# Recognizing a helical surface of the relaxase TraA

A surface built from helices poses a mixed chemical problem. Its charged and polar groups give up water when a partner arrives and need replacement bonds, while its nonpolar patches call for a close fit in shape. The site considered here, on the Ti-type conjugative transfer relaxase TraA from Sphingobium yanoikuyae, has both kinds of chemistry side by side. The binder is a nanobody of 122 residues, numbered sequentially along the chain rather than by an antibody convention.

The target sequence, which may be one domain of the protein: MKGGIHRISSDRFIADWQSSDSQRQALSRSGDHNASGKVREAMAGMAKGLERDPQLESLLRNRTQELGLSSQSGQSLSQDLQRHLGRSLGRGLGL

The starting nanobody: QVQLVESGGGSVQPGESLRLSCQASGRSIEDFAVAWYRQAPGKQRELVARIFIVGEILYGDSAWGRFTISRDNTRNTVYLQMTSLNVEDTAVYYCNGVGPPSGRGGGPEEYWGRGTQVTVSS

Predicted structure:
Amino acid sequence: MKGGIHRISSDRFIADWQSSDSQRQALSRSGDHNASGKVREAMAGMAKGLERDPQLESLLRNRTQELGLSSQSGQSLSQDLQRHLGRSLGRGLGL
Amino acid sequence: QVQLVESGGGSVQPGESLRLSCQASGRSIEDFAVAWYRQAPGKQRELVARIFIVGEILYGDSAWGRFTISRDNTRNTVYLQMTSLNVEDTAVYYCNGVGPPSGRGGGPEEYWGRGTQVTVSS
């Protein structure tokens, strides 16, 4: 019986995501793009892990603003989160 | 009151090993993404390793193949096993924890330990 435990897990996932995103941005601002990239890869791994945890994914769909998503697509949350990480990189390449 | 307390630092010779501990009190270590940072005199603080709440692990460049981070929930502790130490590893090592708010309306809570000294001298 783990339904109540999954609410705790969504808070924990959000804390991981928010702290990692803050760290990634700070490393990028300081010029440490290799370290920032490693944080991005860890965050992508967290997002991909949701594909194996549909109960957590379902709970997180009601909290997407806390994950930094401004809109929802029709796709999985894992795909939305990974796309969000990719947009940050693409902005750095704008000419 | 949440506290993170580092221990296990000391003086060793090059090639030796140390195991650092970061013990949480006041809240479960399971609530924290825990990172080890280090700062050598005159240098910027750098990330050594991080273990996320969900269990994902990240290593900084300084740890390359020599250090292992782990979490023991029954002891409420995160460890950094350091092997093949060299003089460039001399630094104060800090434990950092970030977790969900403990009350309503707050953002993530961040805590730092006081640090533990590691000295590698030839």

All structures and changes in binding described here come from computation, and none has been checked by experiment.

At the start, the nanobody's CDR1 loop forms salt bridges with target R12. CDR2 stretches from target R12 and D16 to a second helical segment bearing K38, V39, A42 and M46. CDR3 rests on target A15, Q18 and S19, while framework residues reach Q23, N34 and K38. Each round mutates the parent sequence, meaning the best design so far, and is compared with it.

## Round 1: A33S

A33S is predicted to be harmless, with no real gain either. In CDR1, A33 only grazes target D16 and S19, and serine keeps just the light touch on D16. The added hydroxyl seems to fit without finding a useful partner. The parent sequence keeps alanine.

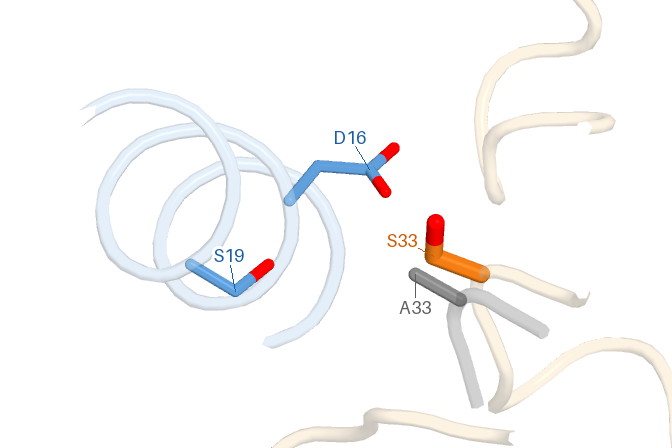
A33S near target D16 and S19, with the old side chain in gray, the new one in orange and target residues in blue. Only one of the repeated predictions is pictured each time, with dashes for its possible hydrogen bonds; some don't hold up in repeat predictions, and the text doesn't count them.

## Round 2: I53Q

Computed binding goes down with I53Q. In CDR2, I53 lies against target R12 and D16 and hydrogen-bonds to D16 through its backbone. The glutamine variant cannot be placed reliably on the target. A branched hydrocarbon may suit the carbon portions of these charged residues better than a flexible amide does. Isoleucine stays.

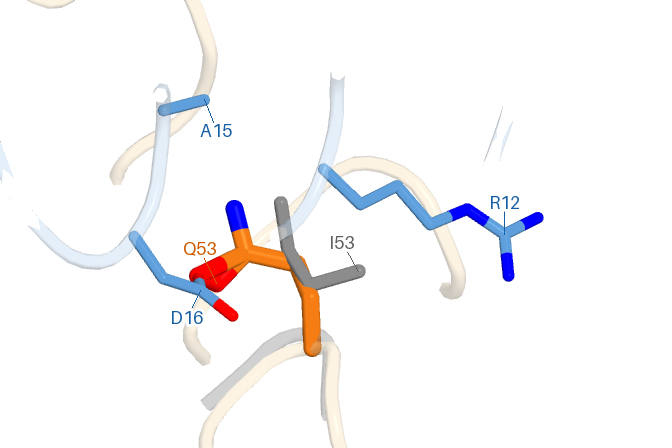
I53Q with target R12, A15 and D16.

## Round 3: D31E

D31E gives a poorer predicted binder and is dropped. In CDR1, D31 forms a salt bridge with target R12. Glutamate keeps the charge but holds it one carbon farther out, and the model finds no dependable arrangement for the complex. Reach may therefore matter here in a way that charge cannot make up for.

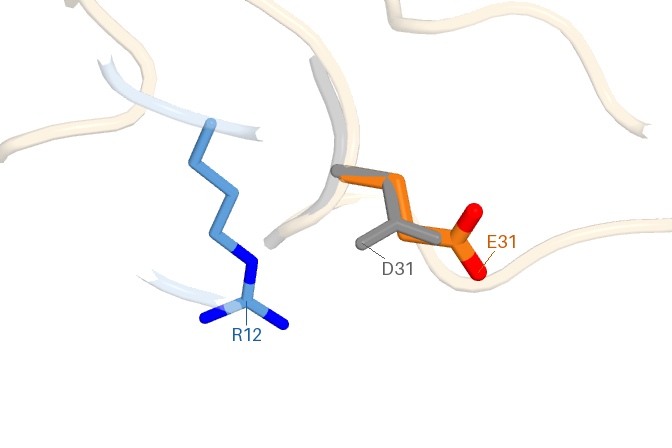
D31E beside target R12.

## Round 4: R50P

R50P is predicted to be harmful. In CDR2, R50 hydrogen-bonds to target S19 and Q23. Proline has no donor to offer and also restricts the backbone, so either change could contribute. The variant's position on the target is uncertain, and arginine is retained.

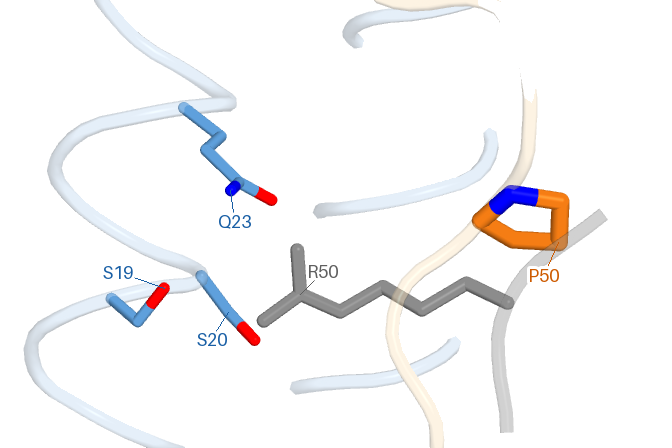
R50P with target S19, S20 and Q23.

## Round 5: A33Y

With A33Y, the nanobody is less likely to bind, by the model. A large aromatic ring replaces the CDR1 methyl group that skims target D16 and S19, and no trustworthy complex emerges. Since serine is tolerated, lack of room is a plausible cause. The mutation is set aside.

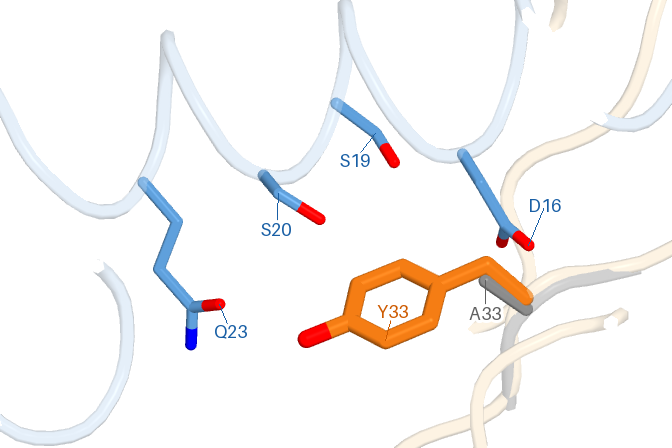
A33Y laid onto the parent's pose, with target D16, S19, S20 and Q23.

## Round 6: L58V

Computed binding goes up with L58V. In CDR2, leucine contacts target K38, V39 and A42, whereas the shorter valine keeps only K38 and V39. Elsewhere, binder L47 now meets target Q23 and L27 and binder R50 meets S20, although binder V54 loses target F13. The smaller side chain may let the nanobody settle differently against the helices. V58 enters the parent sequence.

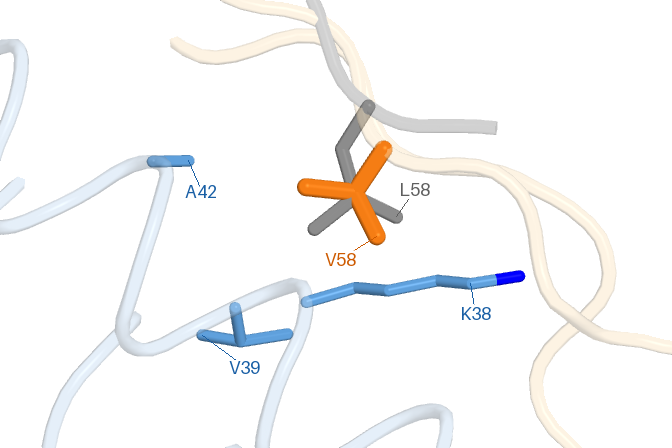
L58V with target K38, V39 and A42.

## Round 7: A33H

A33H makes a much poorer predicted binder. The light contact of alanine with target D16 and S19 gives way to an unresolved binding arrangement. Histidine is polar like serine but bulky like tyrosine, so size best accounts for the series, though it does not explain the severity of this loss. Alanine remains.

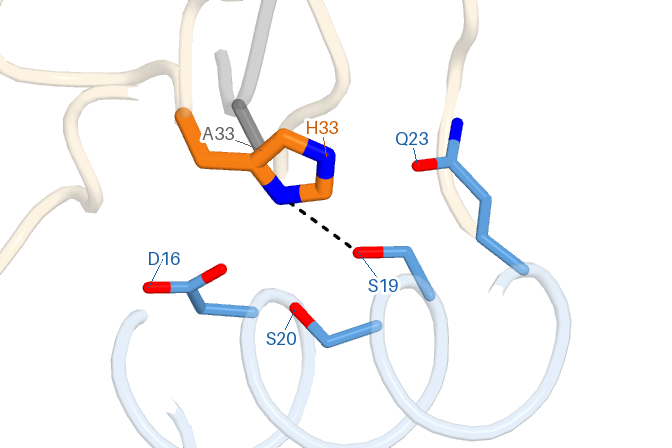
A33H with target D16, S19, S20 and Q23.

## Round 8: I53R

Computed binding falls sharply with I53R, which is discarded. Isoleucine rests on target R12 and D16, while the arginine variant has no well-defined place on the target. Arginine could in principle pair with D16, but it also brings positive charge near R12. As with glutamine, the loss of a compact nonpolar shape may be the main cost.

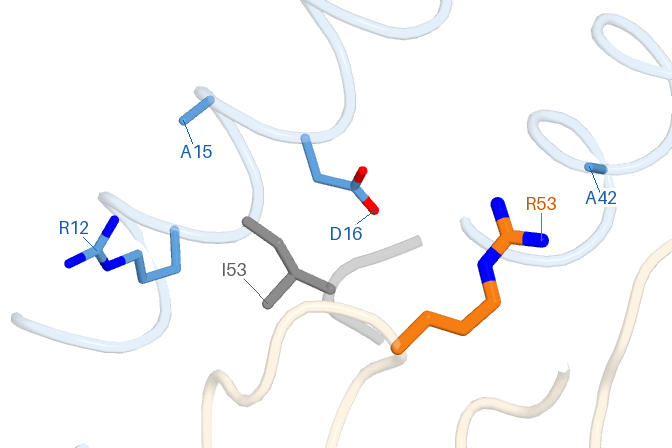
I53R with target R12, A15, D16 and A42.

## Round 9: D31N

D31N is predicted to be helpful. The salt bridge from this CDR1 position to target R12 becomes a hydrogen bond, and framework D61 gains packing against target N34. Asparagine keeps the length of aspartate without its charge. Set beside the glutamate result, this suggests that a short polar group matters more than an ion pair, perhaps because a neutral amide is easier to withdraw from water. N31 is carried forward.

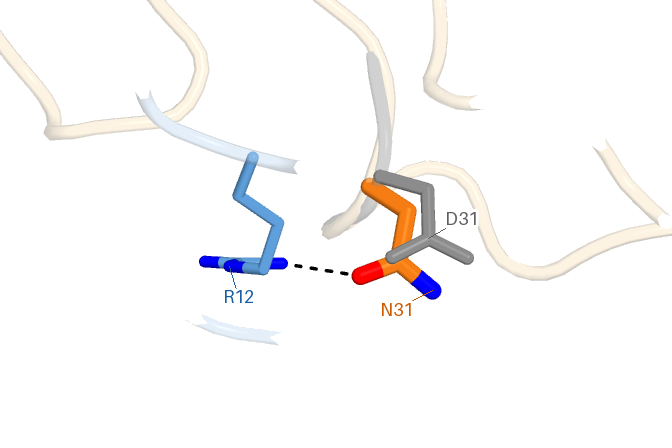
D31N beside target R12.

## Round 10: F52P

F52P is predicted to be very harmful. In CDR2, the ring of F52 spans both helical segments, touching target D16, S20, A42 and M46. Proline only brushes D16. Binder V54 also loses target M46, and binder P100 loses A15. New contacts, a hydrogen bond from binder R50 to target S20 and packing of V54 on D16, apparently cannot replace the ring. Phenylalanine is kept.

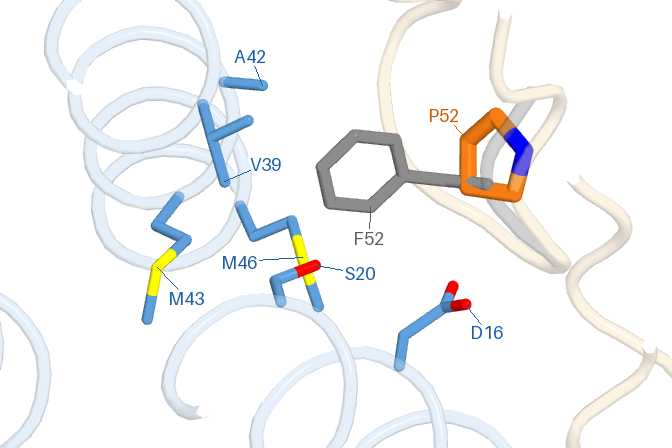
F52P with target D16, S20, V39, A42, M43 and M46.

## Round 11: F52T

The F52T variant is far less likely to bind, by the model, and is not adopted. Its docking is too uncertain to show what becomes of the contacts with target D16, S20, A42 and M46. Threonine lacks proline's backbone constraint yet also fares badly, which points to the missing aromatic bulk as the shared cause.

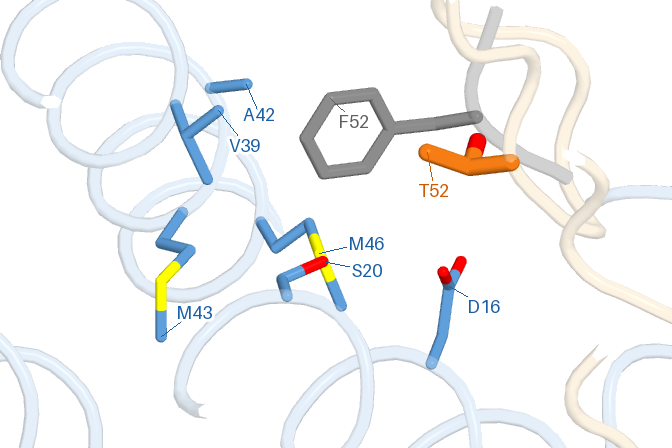
F52T with target D16, S20, V39, A42, M43 and M46.

## Round 12: G99S

G99S yields a better predicted binder and joins the parent sequence. Glycine and serine at this CDR3 position both make only glancing contact with target A15, and binder D61 loses its packing on target N34. The contacts do not explain the gain. Replacing glycine may reduce the loop's flexibility, but that is conjecture.

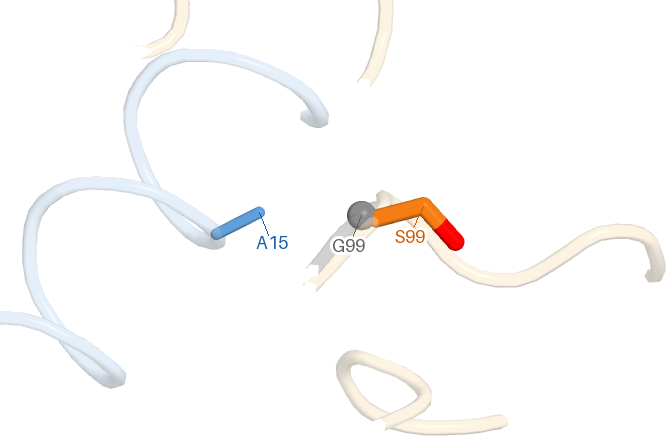
G99S beside target A15.

## Round 13: E30R+I53V+E56Y+I57A

Together, E30R+I53V+E56Y+I57A send computed binding steeply down. In the parent sequence, E30 of CDR1 now only skirts target R12, I53 still holds R12 and D16, and E56 and I57 of CDR2 have no stable contact. The variant cannot be positioned with confidence. Placing arginine near target R12 and shortening I53 are both possible liabilities, but neither is tested alone. The set is rejected.

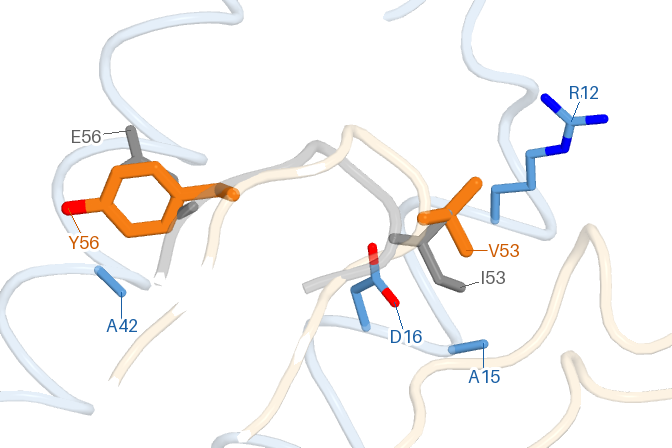
I53V and E56Y with target R12, A15, D16 and A42.

## Round 14: I53V+V58S+S99T+P108I

The combination I53V+V58S+S99T+P108I is a far poorer predicted binder, and the parent sequence stands. It alters I53 against target R12 and D16, V58 against K38 and V39, S99 near A15, and CDR3's P108 against A15 and Q18. No reliable structure shows which of these contacts survive. I53V appears in this loss and the previous one, which makes it a suspect without establishing its role.

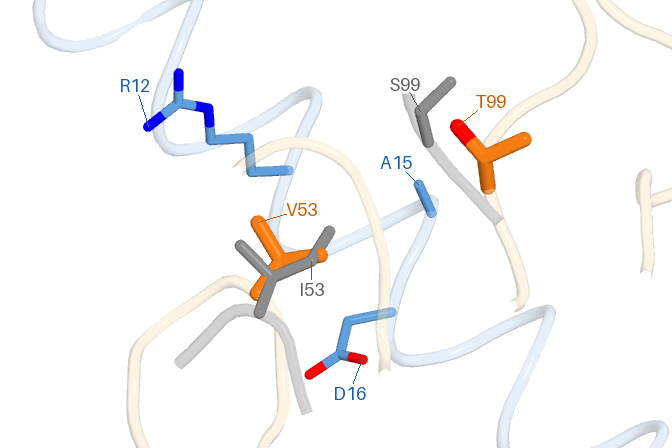
I53V and S99T with target R12, A15 and D16.

## Round 15: I53Y

I53Y is predicted to be strongly harmful. A broad ring replaces the side chain lying on target R12 and D16, leaving the binding orientation in doubt. Glutamine, arginine and tyrosine differ in charge, but all are longer and more polar than isoleucine and lack its branch next to the backbone. The position appears to need a close nonpolar fit, and I53 stays.

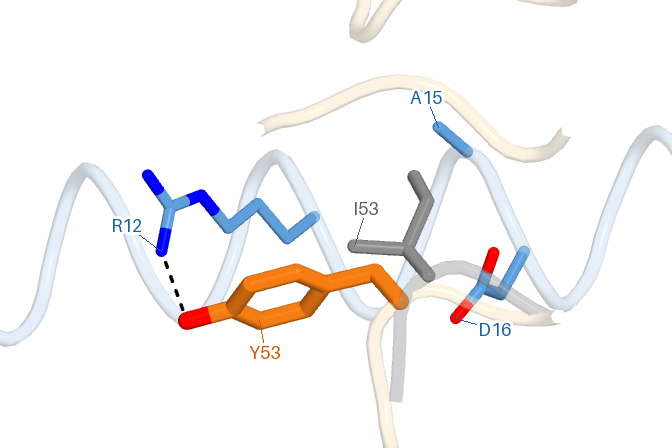
I53Y with target R12, A15 and D16.

## Round 16: R50M

Computed binding drops heavily with R50M. In the current parent sequence, R50 forms a salt bridge with target D16, hydrogen-bonds to S19 and Q23, and lies against S20. Methionine packs against S20 and Q23 but makes none of those polar bonds. Binder N96 gains a hydrogen bond to target Q23, while binder L47 loses contact with it. A long side chain seems insufficient without the guanidinium group, so arginine is kept.

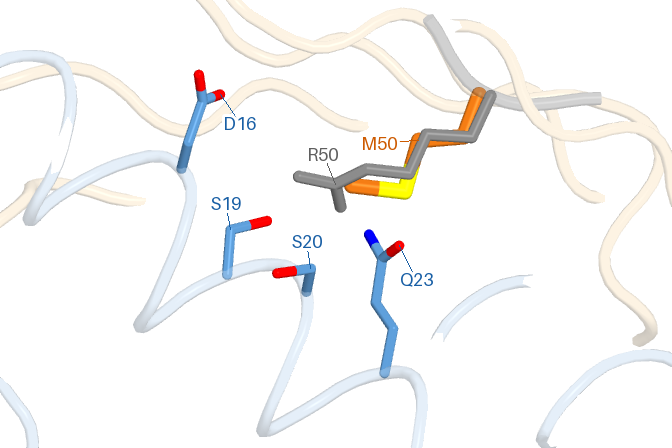
R50M with target D16, S19, S20 and Q23.

## Round 17: E56Y+S99A+P100A+P101S

With E56Y+S99A+P100A+P101S, the nanobody is more likely to bind, by the model. Where E56 has no lasting contact, Y56 lies on target A42, G45 and M46 and hydrogen-bonds to the G45 backbone. Glycine leaves a helix backbone exposed, which can suit a flat ring tipped with a hydroxyl.

In CDR3, A99 still only grazes target A15, A100 keeps D11 and R12 but gives up A15, and S101 comes lightly against D11, where proline has no steady contact. Binder P108 gains target I14. Tyrosine supplies the most visible new contacts, but the improvement belongs to the set, particularly as E56Y also features in the loss of round 13. All four mutations are carried forward.

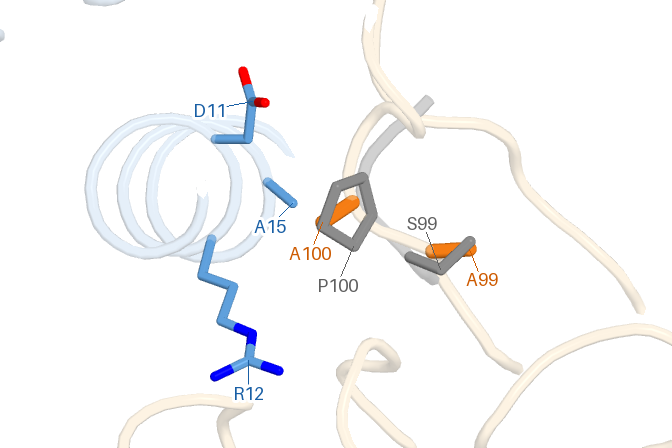
P100A and S99A with target D11, R12 and A15.

## Round 18: R50N

R50N gives a poorer predicted binder and is not kept. Asparagine preserves the hydrogen bond to target Q23 but loses the salt bridge to D16, the hydrogen bond to S19 and the packing on S20. Proline, methionine and asparagine all lack the combination of reach and positive charge that probably lets arginine tie these residues together.

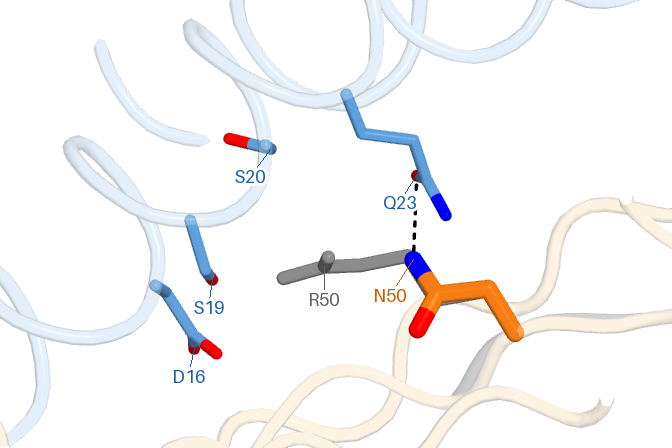
R50N with target D16, S19, S20 and Q23.

## Round 19: S101E

S101E is predicted to be harmless, leaving computed binding about level. Glutamate at this CDR3 position packs against target D11, which serine only brushes, and binder R50 gains packing on target S19. Any benefit may be offset by bringing like charges together. The parent sequence retains serine.

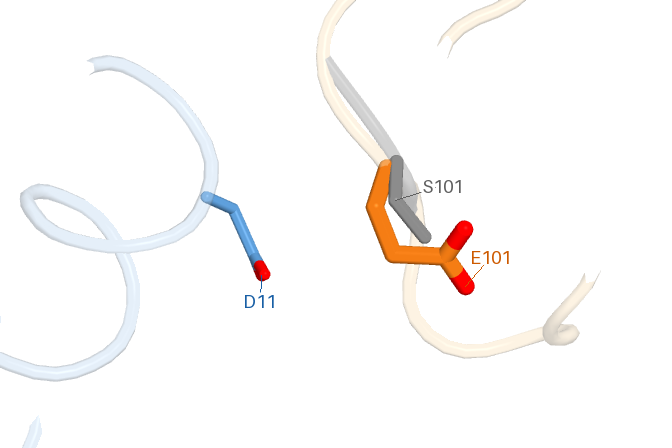
S101E beside target D11.

## The resulting design

The best design is the one from round 17. Relative to the start it carries D31N+E56Y+L58V+G99A+P100A+P101S, with position 99 having passed through serine. It is a far better predicted binder than the starting nanobody, and its interface is modelled with confidence.

Its sequence: QVQLVESGGGSVQPGESLRLSCQASGRSIENFAVAWYRQAPGKQRELVARIFIVGYIVYGDSAWGRFTISRDNTRNTVYLQMTSLNVEDTAVYYCNGVAASSGRGGGPEEYWGRGTQVTVSS

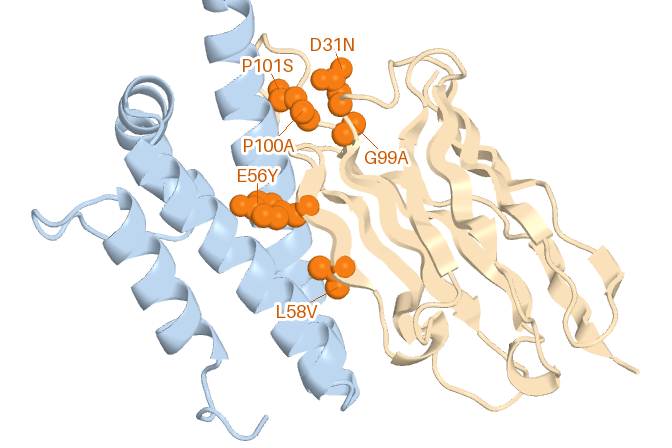
The whole final complex, with the target in pale blue, the binder in pale orange and side chains that differ from the start as orange spheres.

## What the predictions favor at this site

The predictions favor an interface centered on CDR2. Binder position 50 calls for arginine, reaching target D16, S19, S20 and Q23. Position 52 calls for a large ring such as phenylalanine between the helical segments. Position 53 is best served by isoleucine against target R12 and D16, with the backbones of binder residues 53 and 54 hydrogen-bonding to D16.

Around this center, the model prefers valine to leucine at binder position 58, against target K38 and V39, and a short, neutral asparagine at 31, facing target R12. Position 33 should stay small. Tyrosine at 56, over target A42, G45 and M46, is favored in company with alanines at 99 and 100 and serine at 101, though their separate contributions are unknown. Further modelled contacts, never mutated in isolation, include the salt bridges from binder E30 to target R12 and binder D61 to target K38, and the packing of binder L47 on target Q23 and L27.

The changes to avoid in the binder, by these predictions, are rings at 33, glutamate at 31, longer or more polar side chains at 53, small residues at 52, and loss of the long, positively charged side chain at 50.